Shaping a minibinder for a bacterial copper chaperone

The target, a copper chaperone from a Betaproteobacteria bacterium, has this sequence: MKTLVVAIEGMHCDGCAGTIQGLLAVEDGIKASTVSFKEGRARVLYDPAVIGESRIVAAIEKAGYKVVSAA

The starting binder, 80 residues long, has this one: SRYEEVVEYYERQFEKLKRSGPSPEAVLEFKEKANRRFDRILDRMPEEDPDYERFFLKPSRLIRRIFRFFIRVARRERSD

Backbone model:
């Protein structure tokens, strides 16, 4: 398992954080996540054999949020 | 165990919050406070630590429970 911390722009309320958390929860390979709208961050625990960073970032961006960084 | 103590503290505080009949905004503030605390602890843990994954799962489940409760509270207010 690996962790990705994603900085996200455009997340100004918890409804946004809930949307992102829901998106991540349905992806195969993601075991856990937490999302904070006040910090503009998501922390994602994922299985790199199943899903990669680029897929996680793409899912967030497809929902209309801008990923500023991911590490 | 220090990590577990922090999670247990917020679990107890969540149960107290639920009994208080909180507004949706109060539930969100609580969720953000808990999440910020957990993030600060996880930020200081090495990712290679065998306890990192184990401890992340507990806070993640708690945050999800708080969010689900928020949805229930928000729906009740929307029907007003």
């Amino acid at each position: 398992m690996k962790t990705l911390v994603v900085a996200i722009e455009g997340m100004h309320c918890d409804g946004c954080a809930g949307t992102i958390q829901g998106l991540l929860a349905v992806e195969d390979g993601i075991k856990a996540s937490t999302v904070s709208f006040k910090e503009g961050r998501a922390r994602v625990l994922y299985d790199p054999a199943v899903i990669g960073e680029s897929r996680i970032v793409a899912a967030i961006e497809k929902a209309g949020y801008k990923v500023v960084s991911a590490a | 165990s220090r990590y577990e103590e922090v999670v247990e503290y917020y679990e107890r505080q969540f149960e107290k919050l639920k009994r208080s009949g909180p507004s949706p905004e109060a539930v969100l503030e609580f969720k953000e406070k808990a999440n910020r605390r957990f993030d600060r602890i996880l930020d200081r843990m090495p990712e290679e630590d065998p306890d990192y994954e184990r401890f992340f799962l507990k806070p993640s489940r708690l945050i999800r429970r708080i969010f689900r409760f928020f949805i229930r509270v928000a729906r009740r207010e929307r029907s007003d």

The site on the target spans a helix (D14 to A25), strands (T3, K31 to S36, R41 to L45) and loops (M1, F37 to E39). Every structure and binding effect described here is computed, and none has been measured. Each round modifies the template, the best design so far. At first that is the starting binder, which has no reliable pose on the target.

Problem: What does L42->Y + D43->Q do in the binder's second helix?

Solution: The pair is predicted to impair binding and is dropped. It adds an aromatic ring and removes a negative charge, but neither design docks reliably, so contacts cannot explain the result.

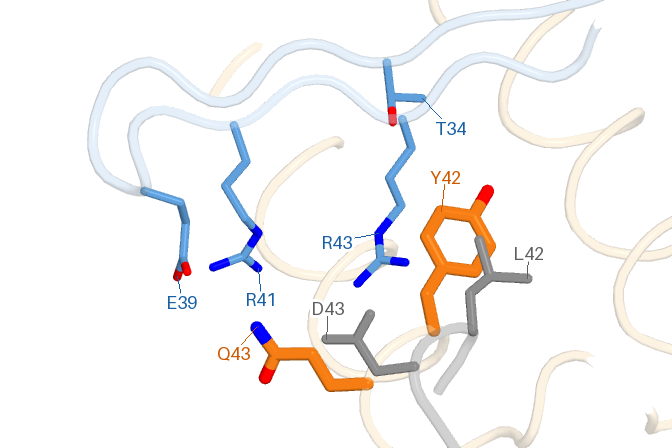
L42->Y + D43->Q near target T34, E39, R41 and R43, with old side chains gray, new ones orange and target residues blue. Only one of the repeated predictions is pictured each time, with dashes for its possible hydrogen bonds; the description keeps to bonds found in a majority of the models.

Problem: How does K31->R + L42->W + D43->F fare in the same helix?

Solution: Predicted affinity falls, and the template stays. Large aromatics replace a leucine and an acid, but the pose remains uncertain and no single replacement can be blamed.

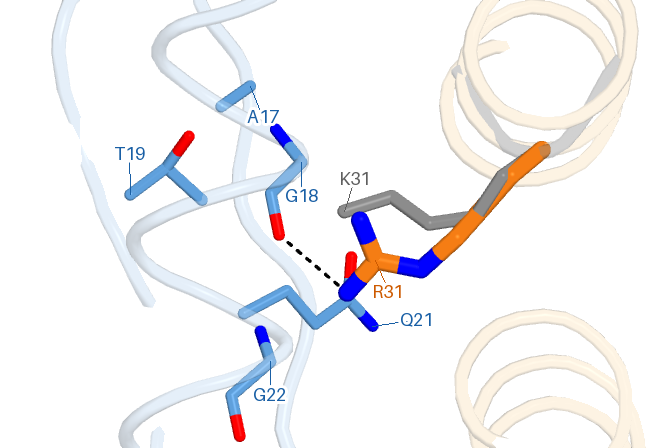
K31->R near target G18, T19, Q21 and G22, with the old binder overlaid on the new pose.

Problem: What follows from R54->A in the third helix?

Solution: Predicted binding is about the same, so the replacement is not kept. The alanine makes no consistent contact with the target, and the arginine's charge seems to matter little here.

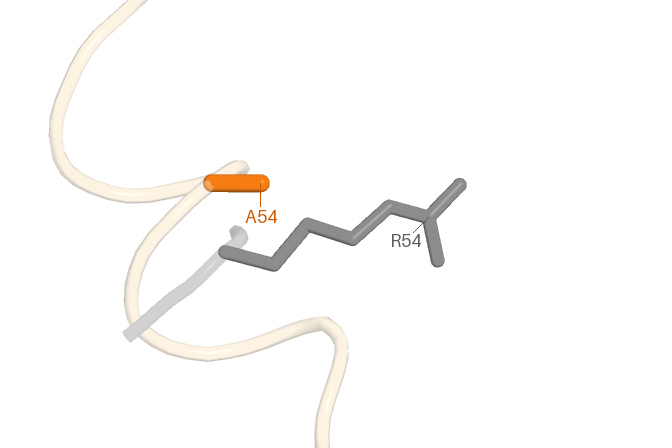
R54->A, with no target residue close enough to draw.

Problem: What about P59->A, also in the third helix?

Solution: It is predicted to improve binding and enters the template, which now has a pose that can be interpreted. A59 has no lasting contact with the target, so the benefit is probably indirect. Proline lacks the backbone NH that a helix needs for hydrogen bonding, and alanine may let this helix present its binding face properly.

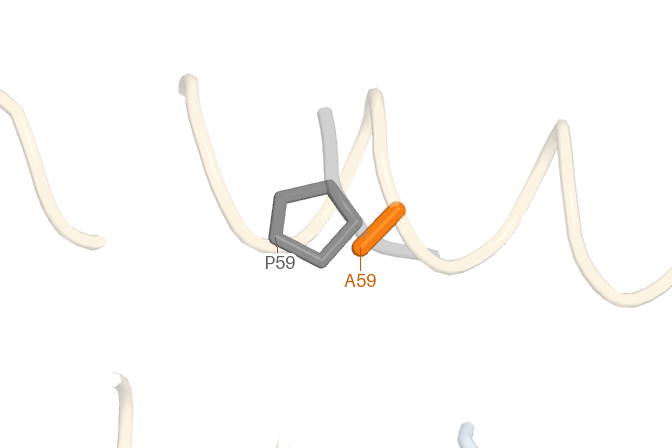
P59->A, with no target residue within drawing range.

Problem: What is the effect of L42->F on its own?

Solution: Predicted affinity drops, and leucine stays. Either side chain rests against target R43. Elsewhere, binder E47 gains a hydrogen bond to the backbone of target T3, while binder S60 leaves target A32. The larger ring may shift the binder without finding a new partner.

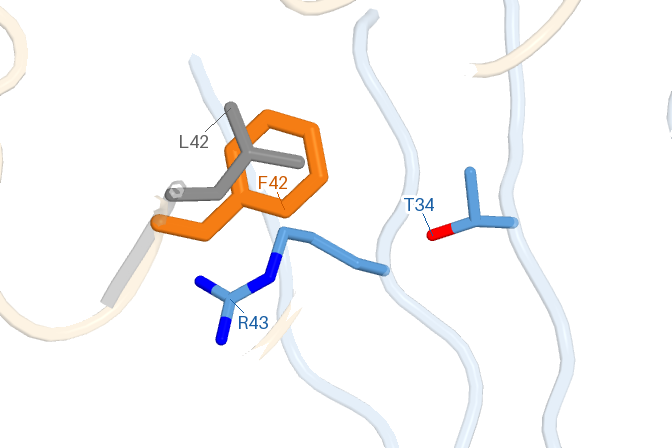
L42->F beside target T34 and R43.

Problem: How does E32->L in the second helix change things?

Solution: Predicted affinity rises, and L32 is carried forward. The glutamate hydrogen-bonded to target S36 but lay against the like-charged target D14. Leucine gives up the bond and still touches D14, so relief from repulsion is a plausible cause. Binder R64 also gains contact with target Q21 and A25, although binder L28 and F56 lose target D14 and V44, respectively.

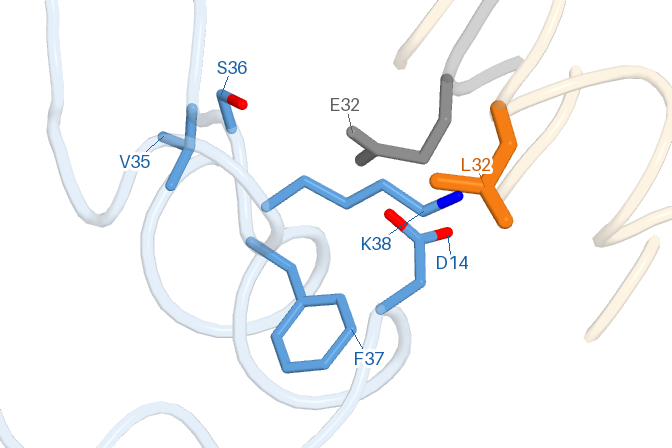
E32->L among target D14, S36, F37 and K38.

Problem: What comes of Y52->W + E53->Q in the third helix?

Solution: Predicted binding is far weaker, and the pair is discarded. In the template, Y52 hydrogen-bonds to target T3 and E53 lies against target M1 and L45. The variant has no dependable pose. Losing the tyrosine hydroxyl could matter, but its effect cannot be separated from losing the glutamate's charge.

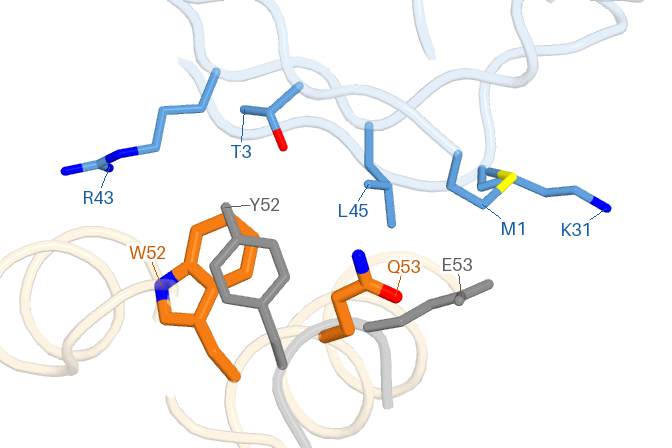
Y52->W + E53->Q near target M1, T3, R43 and L45.

Problem: Where does L42->Y + S60->L lead?

Solution: Predicted affinity falls sharply, so the template stands. L42 touched target R43, while S60 sat against target A32 and hydrogen-bonded to target Q21 and the S33 backbone. The variant no longer docks convincingly. Leucine cannot make the serine's side-chain bonds, but a ring at 42 was already unfavorable in round 5, so either replacement may contribute.

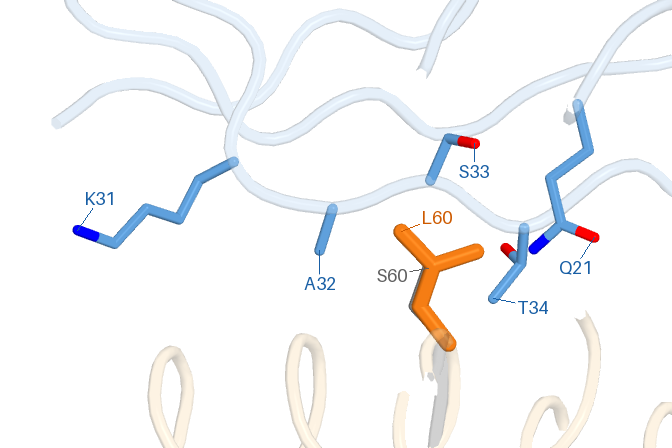
S60->L near target Q21, A32 and S33, with the variant overlaid on the earlier pose.

Problem: What happens with F56->L in the third helix?

Solution: This is predicted to impair binding and is set aside. The phenylalanine spreads across target A32, S33, T34, R43 and L45, whereas leucine reaches only T34. Hydrogen bonds from binder D39 to target T34 and from binder Y52 to target T3 also disappear. Hydrophobicity alone seems insufficient, as this patch of sheet suits a broad ring.

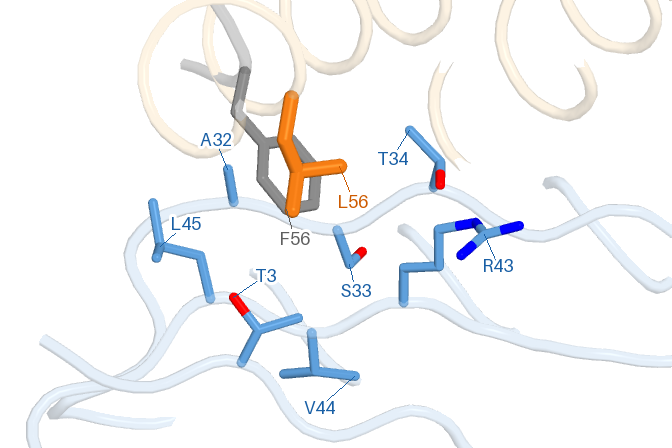
F56->L over target A32, S33, T34, R43 and L45.

Problem: How does the binder respond to E47->Y + F67->E?

Solution: Predicted affinity declines, and neither replacement is kept. In the binder's loop, Y47 makes fuller contact with target T3 than the glutamate did. In the third helix, F67 lay against target G18, whereas E67 brings a negative charge near target D14. Repulsion is a reasonable suspect, though untested alone, and binder D39 also loses its bond to target T34.

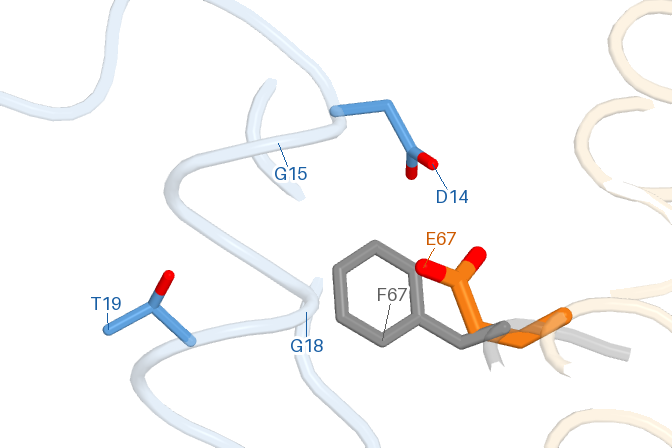
F67->E near target D14, G15, G18 and T19.

Problem: What does L32->E + I63->T do?

Solution: The combination is predicted to improve binding and becomes the template. In the third helix, I63 only grazed target Q21, while the threonine hydrogen-bonds to it. E32 returns its charge to the vicinity of target D14. The new design differs from the round 4 template only by T63 and is predicted to bind better, which points to the threonine as the useful change.

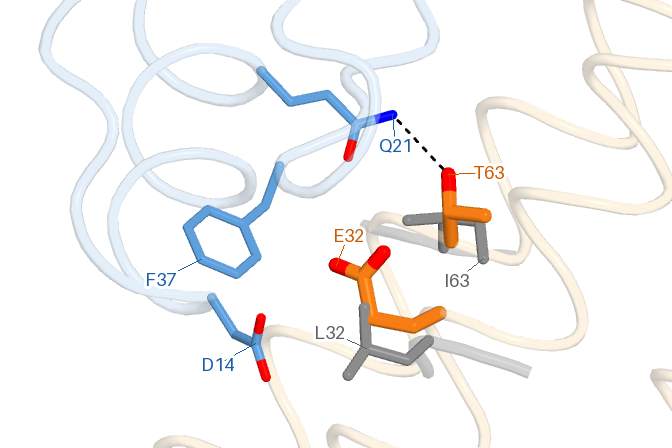
L32->E + I63->T with target D14, Q21 and F37.

Problem: What is the result of R64->L, one position along?

Solution: Predicted affinity goes up, and L64 is retained. Arginine touched target Q21 and A25, and leucine keeps only Q21. However, binder L28 now reaches target G15 and binder F67 reaches target T19. A shorter, uncharged side chain may let the binder settle closer to the target's helix.

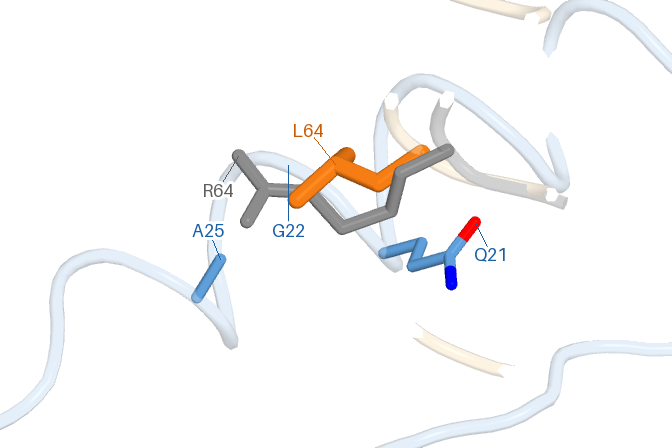
R64->L beside target Q21, G22 and A25.

Problem: How does S60->D fare?

Solution: It is predicted to weaken binding, so serine remains. Aspartate preserves the contact with target A32 and the hydrogen bond to the target S33 backbone, and it bonds to target Q21, as the serine's backbone did. The cost may lie farther off, where binder K31 loses its salt bridge to target D14.

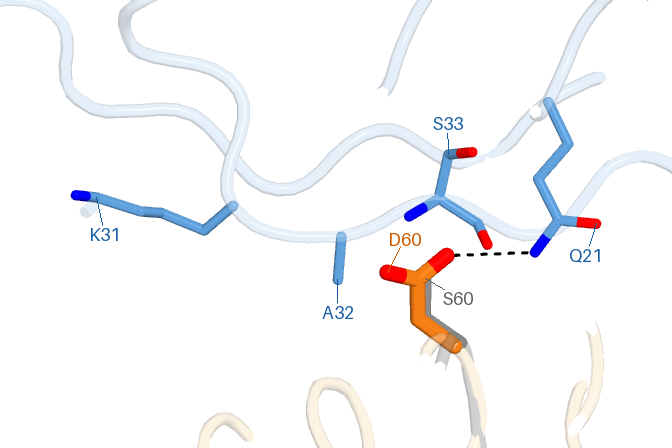
S60->D among target Q21, K31, A32 and S33.

Problem: What about F56->N?

Solution: Predicted affinity plunges, and the replacement is rejected. Asparagine hydrogen-bonds to target T34 and the R43 backbone, but surrenders the ring's coverage of target A32 to T34 and R43 to L45. Binder Y52 and E53 also lose hold of target T3 and M1. As with leucine, lost surface contact is the likely cause, and the new polar bonds do not make up for it.

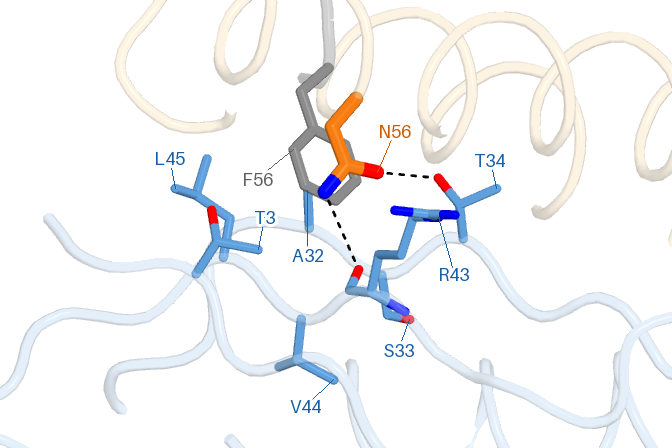
F56->N over target A32, T34, R43, V44 and L45.

Problem: What follows from E32->N + D39->H + F67->N?

Solution: The set is predicted to impair binding and goes no further. N32 adds a hydrogen bond to target D14. In the same helix, H39 trades salt bridges with target R41 and R43 for a bond to target T34 and contact with S36. N67 bonds to target Q21 and keeps G18, but loses G15 and T19. Binder K31 also loses its salt bridge to target D14. Together, the losses apparently outweigh the new hydrogen bonds.

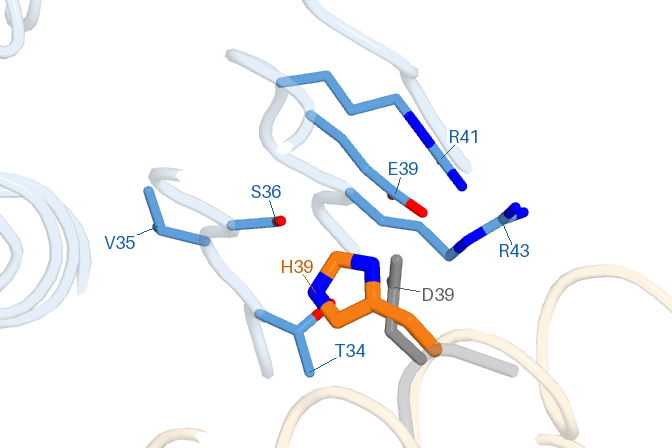
D39->H near target T34, S36, E39, R41 and R43.

Problem: What does R54->A + L57->M do in the third helix?

Solution: Predicted affinity rises, and both join the template. Position 54 has no persistent target contact either way. Methionine keeps the leucine's contact with target K31 and extends to target L45, which could help. R54->A was neutral earlier, but in a design without a settled pose, so the credit remains uncertain.

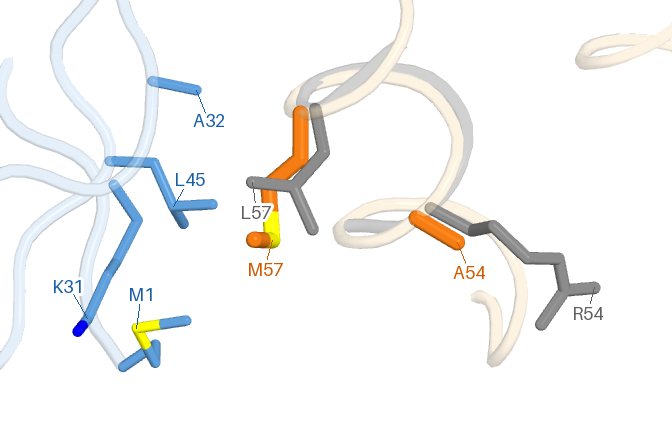
R54->A + L57->M with target M1, K31, A32 and L45.

Problem: How does L28->G + N35->T + D39->N play out in the second helix?

Solution: It is predicted to improve binding, and all three are adopted. G28 just brushes target D14, where leucine made fuller contact. T35 rests on target S36 instead of bonding to the target V35 backbone. N39 gives up salt bridges with target R41 and R43, but still touches R41, keeps a hydrogen bond to target T34 and adds one to target E39, which an aspartate would repel.

Elsewhere, binder K31 gains contact with target D14 and a bond to Q21, and binder E32 bonds to target S36, while M57 loses its target contacts. The helix may be seated better, but no replacement is isolated as the cause.

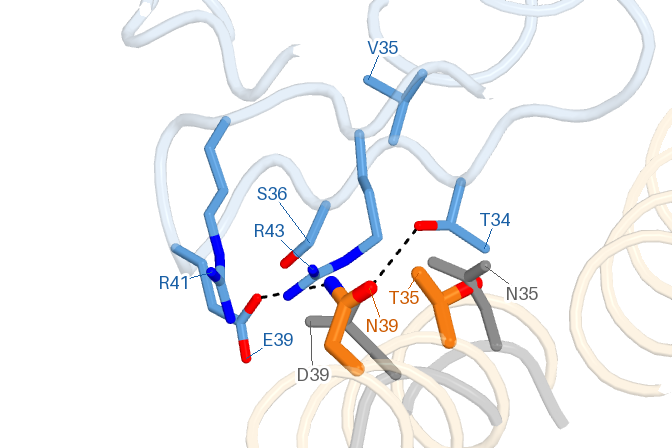
N35->T + D39->N near target T34, S36, E39, R41 and R43.

Problem: What does S60->D do on this template?

Solution: Predicted binding is essentially unchanged, and serine stays. Aspartate keeps the contacts with target A32 and the S33 backbone and adds a bond to target Q21, while binder L64 loses target A25. This time the salt bridge from binder K31 is not lost, which may explain the milder result.

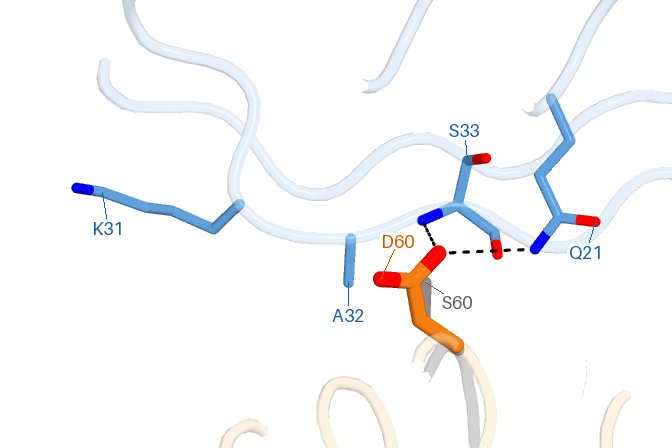
S60->D beside target Q21, K31, A32 and S33.

Problem: What comes of D43->T in the second helix?

Solution: Predicted affinity falls steeply, and the aspartate is kept. Binder D43 forms salt bridges with target R41 and R43, whereas threonine holds no steady contact. With position 39 now neutral, this acid is probably the main counter-charge for those arginines.

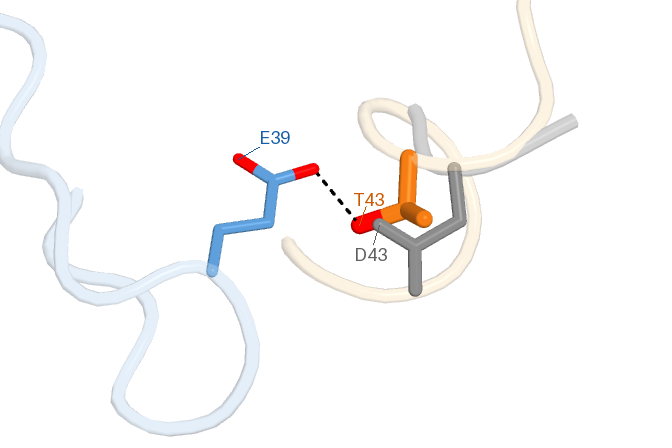
D43->T near target E39, with the old binder overlaid on the new pose.

The best design overall comes from round 17, with a confidently modelled interface and far better predicted binding than the start. Its sequence is: SRYEEVVEYYERQFEKLKRSGPSPEAVGEFKEKATRRFNRILDRMPEEDPDYEAFFMKASRLTLRIFRFFIRVARRERSD

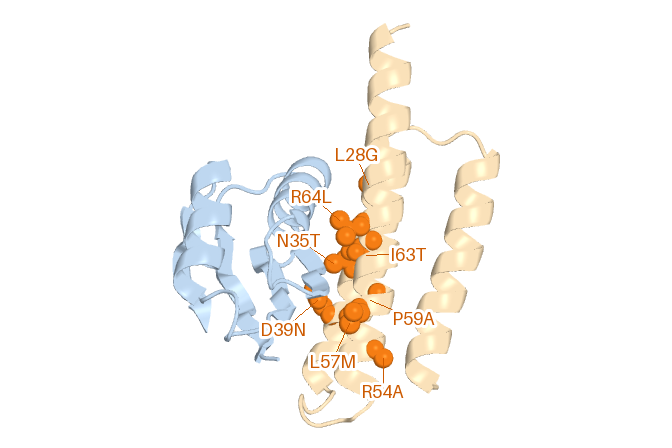
The final complex, with the target pale blue, the binder pale orange and side chains that differ from the start as orange spheres.

The predictions favor a binder whose third helix is free of proline at 59 and lays a broad aromatic, F56, across the target's strands. Beside it, Y52 offers a hydroxyl to target T3 and E53 lies against target M1 and L45. Small polar residues suit positions 60 and 63, with serine bonding to the target S33 backbone and threonine to target Q21. Hydrophobic L64, F67 and F70 cover the target's helix.

In the second helix, the predictions favor an acid at 43 for target R41 and R43, with leucine beside it at 42. The best design also pairs binder K31 with target D14 and uses neutral N39 to bridge target T34 and E39. Binder E32 bonds to target S36 and the adjoining loop backbone, so its nearness to target D14 is tolerated.

The predictions argue against shrinking F56, removing the charge at 43 or placing an aromatic at 42, and aspartate at 60 offers no gain. Less certainly, since these were tested only in combination, they also disfavor leucine at 60, polar residues at 67 and replacing Y52 and E53 together.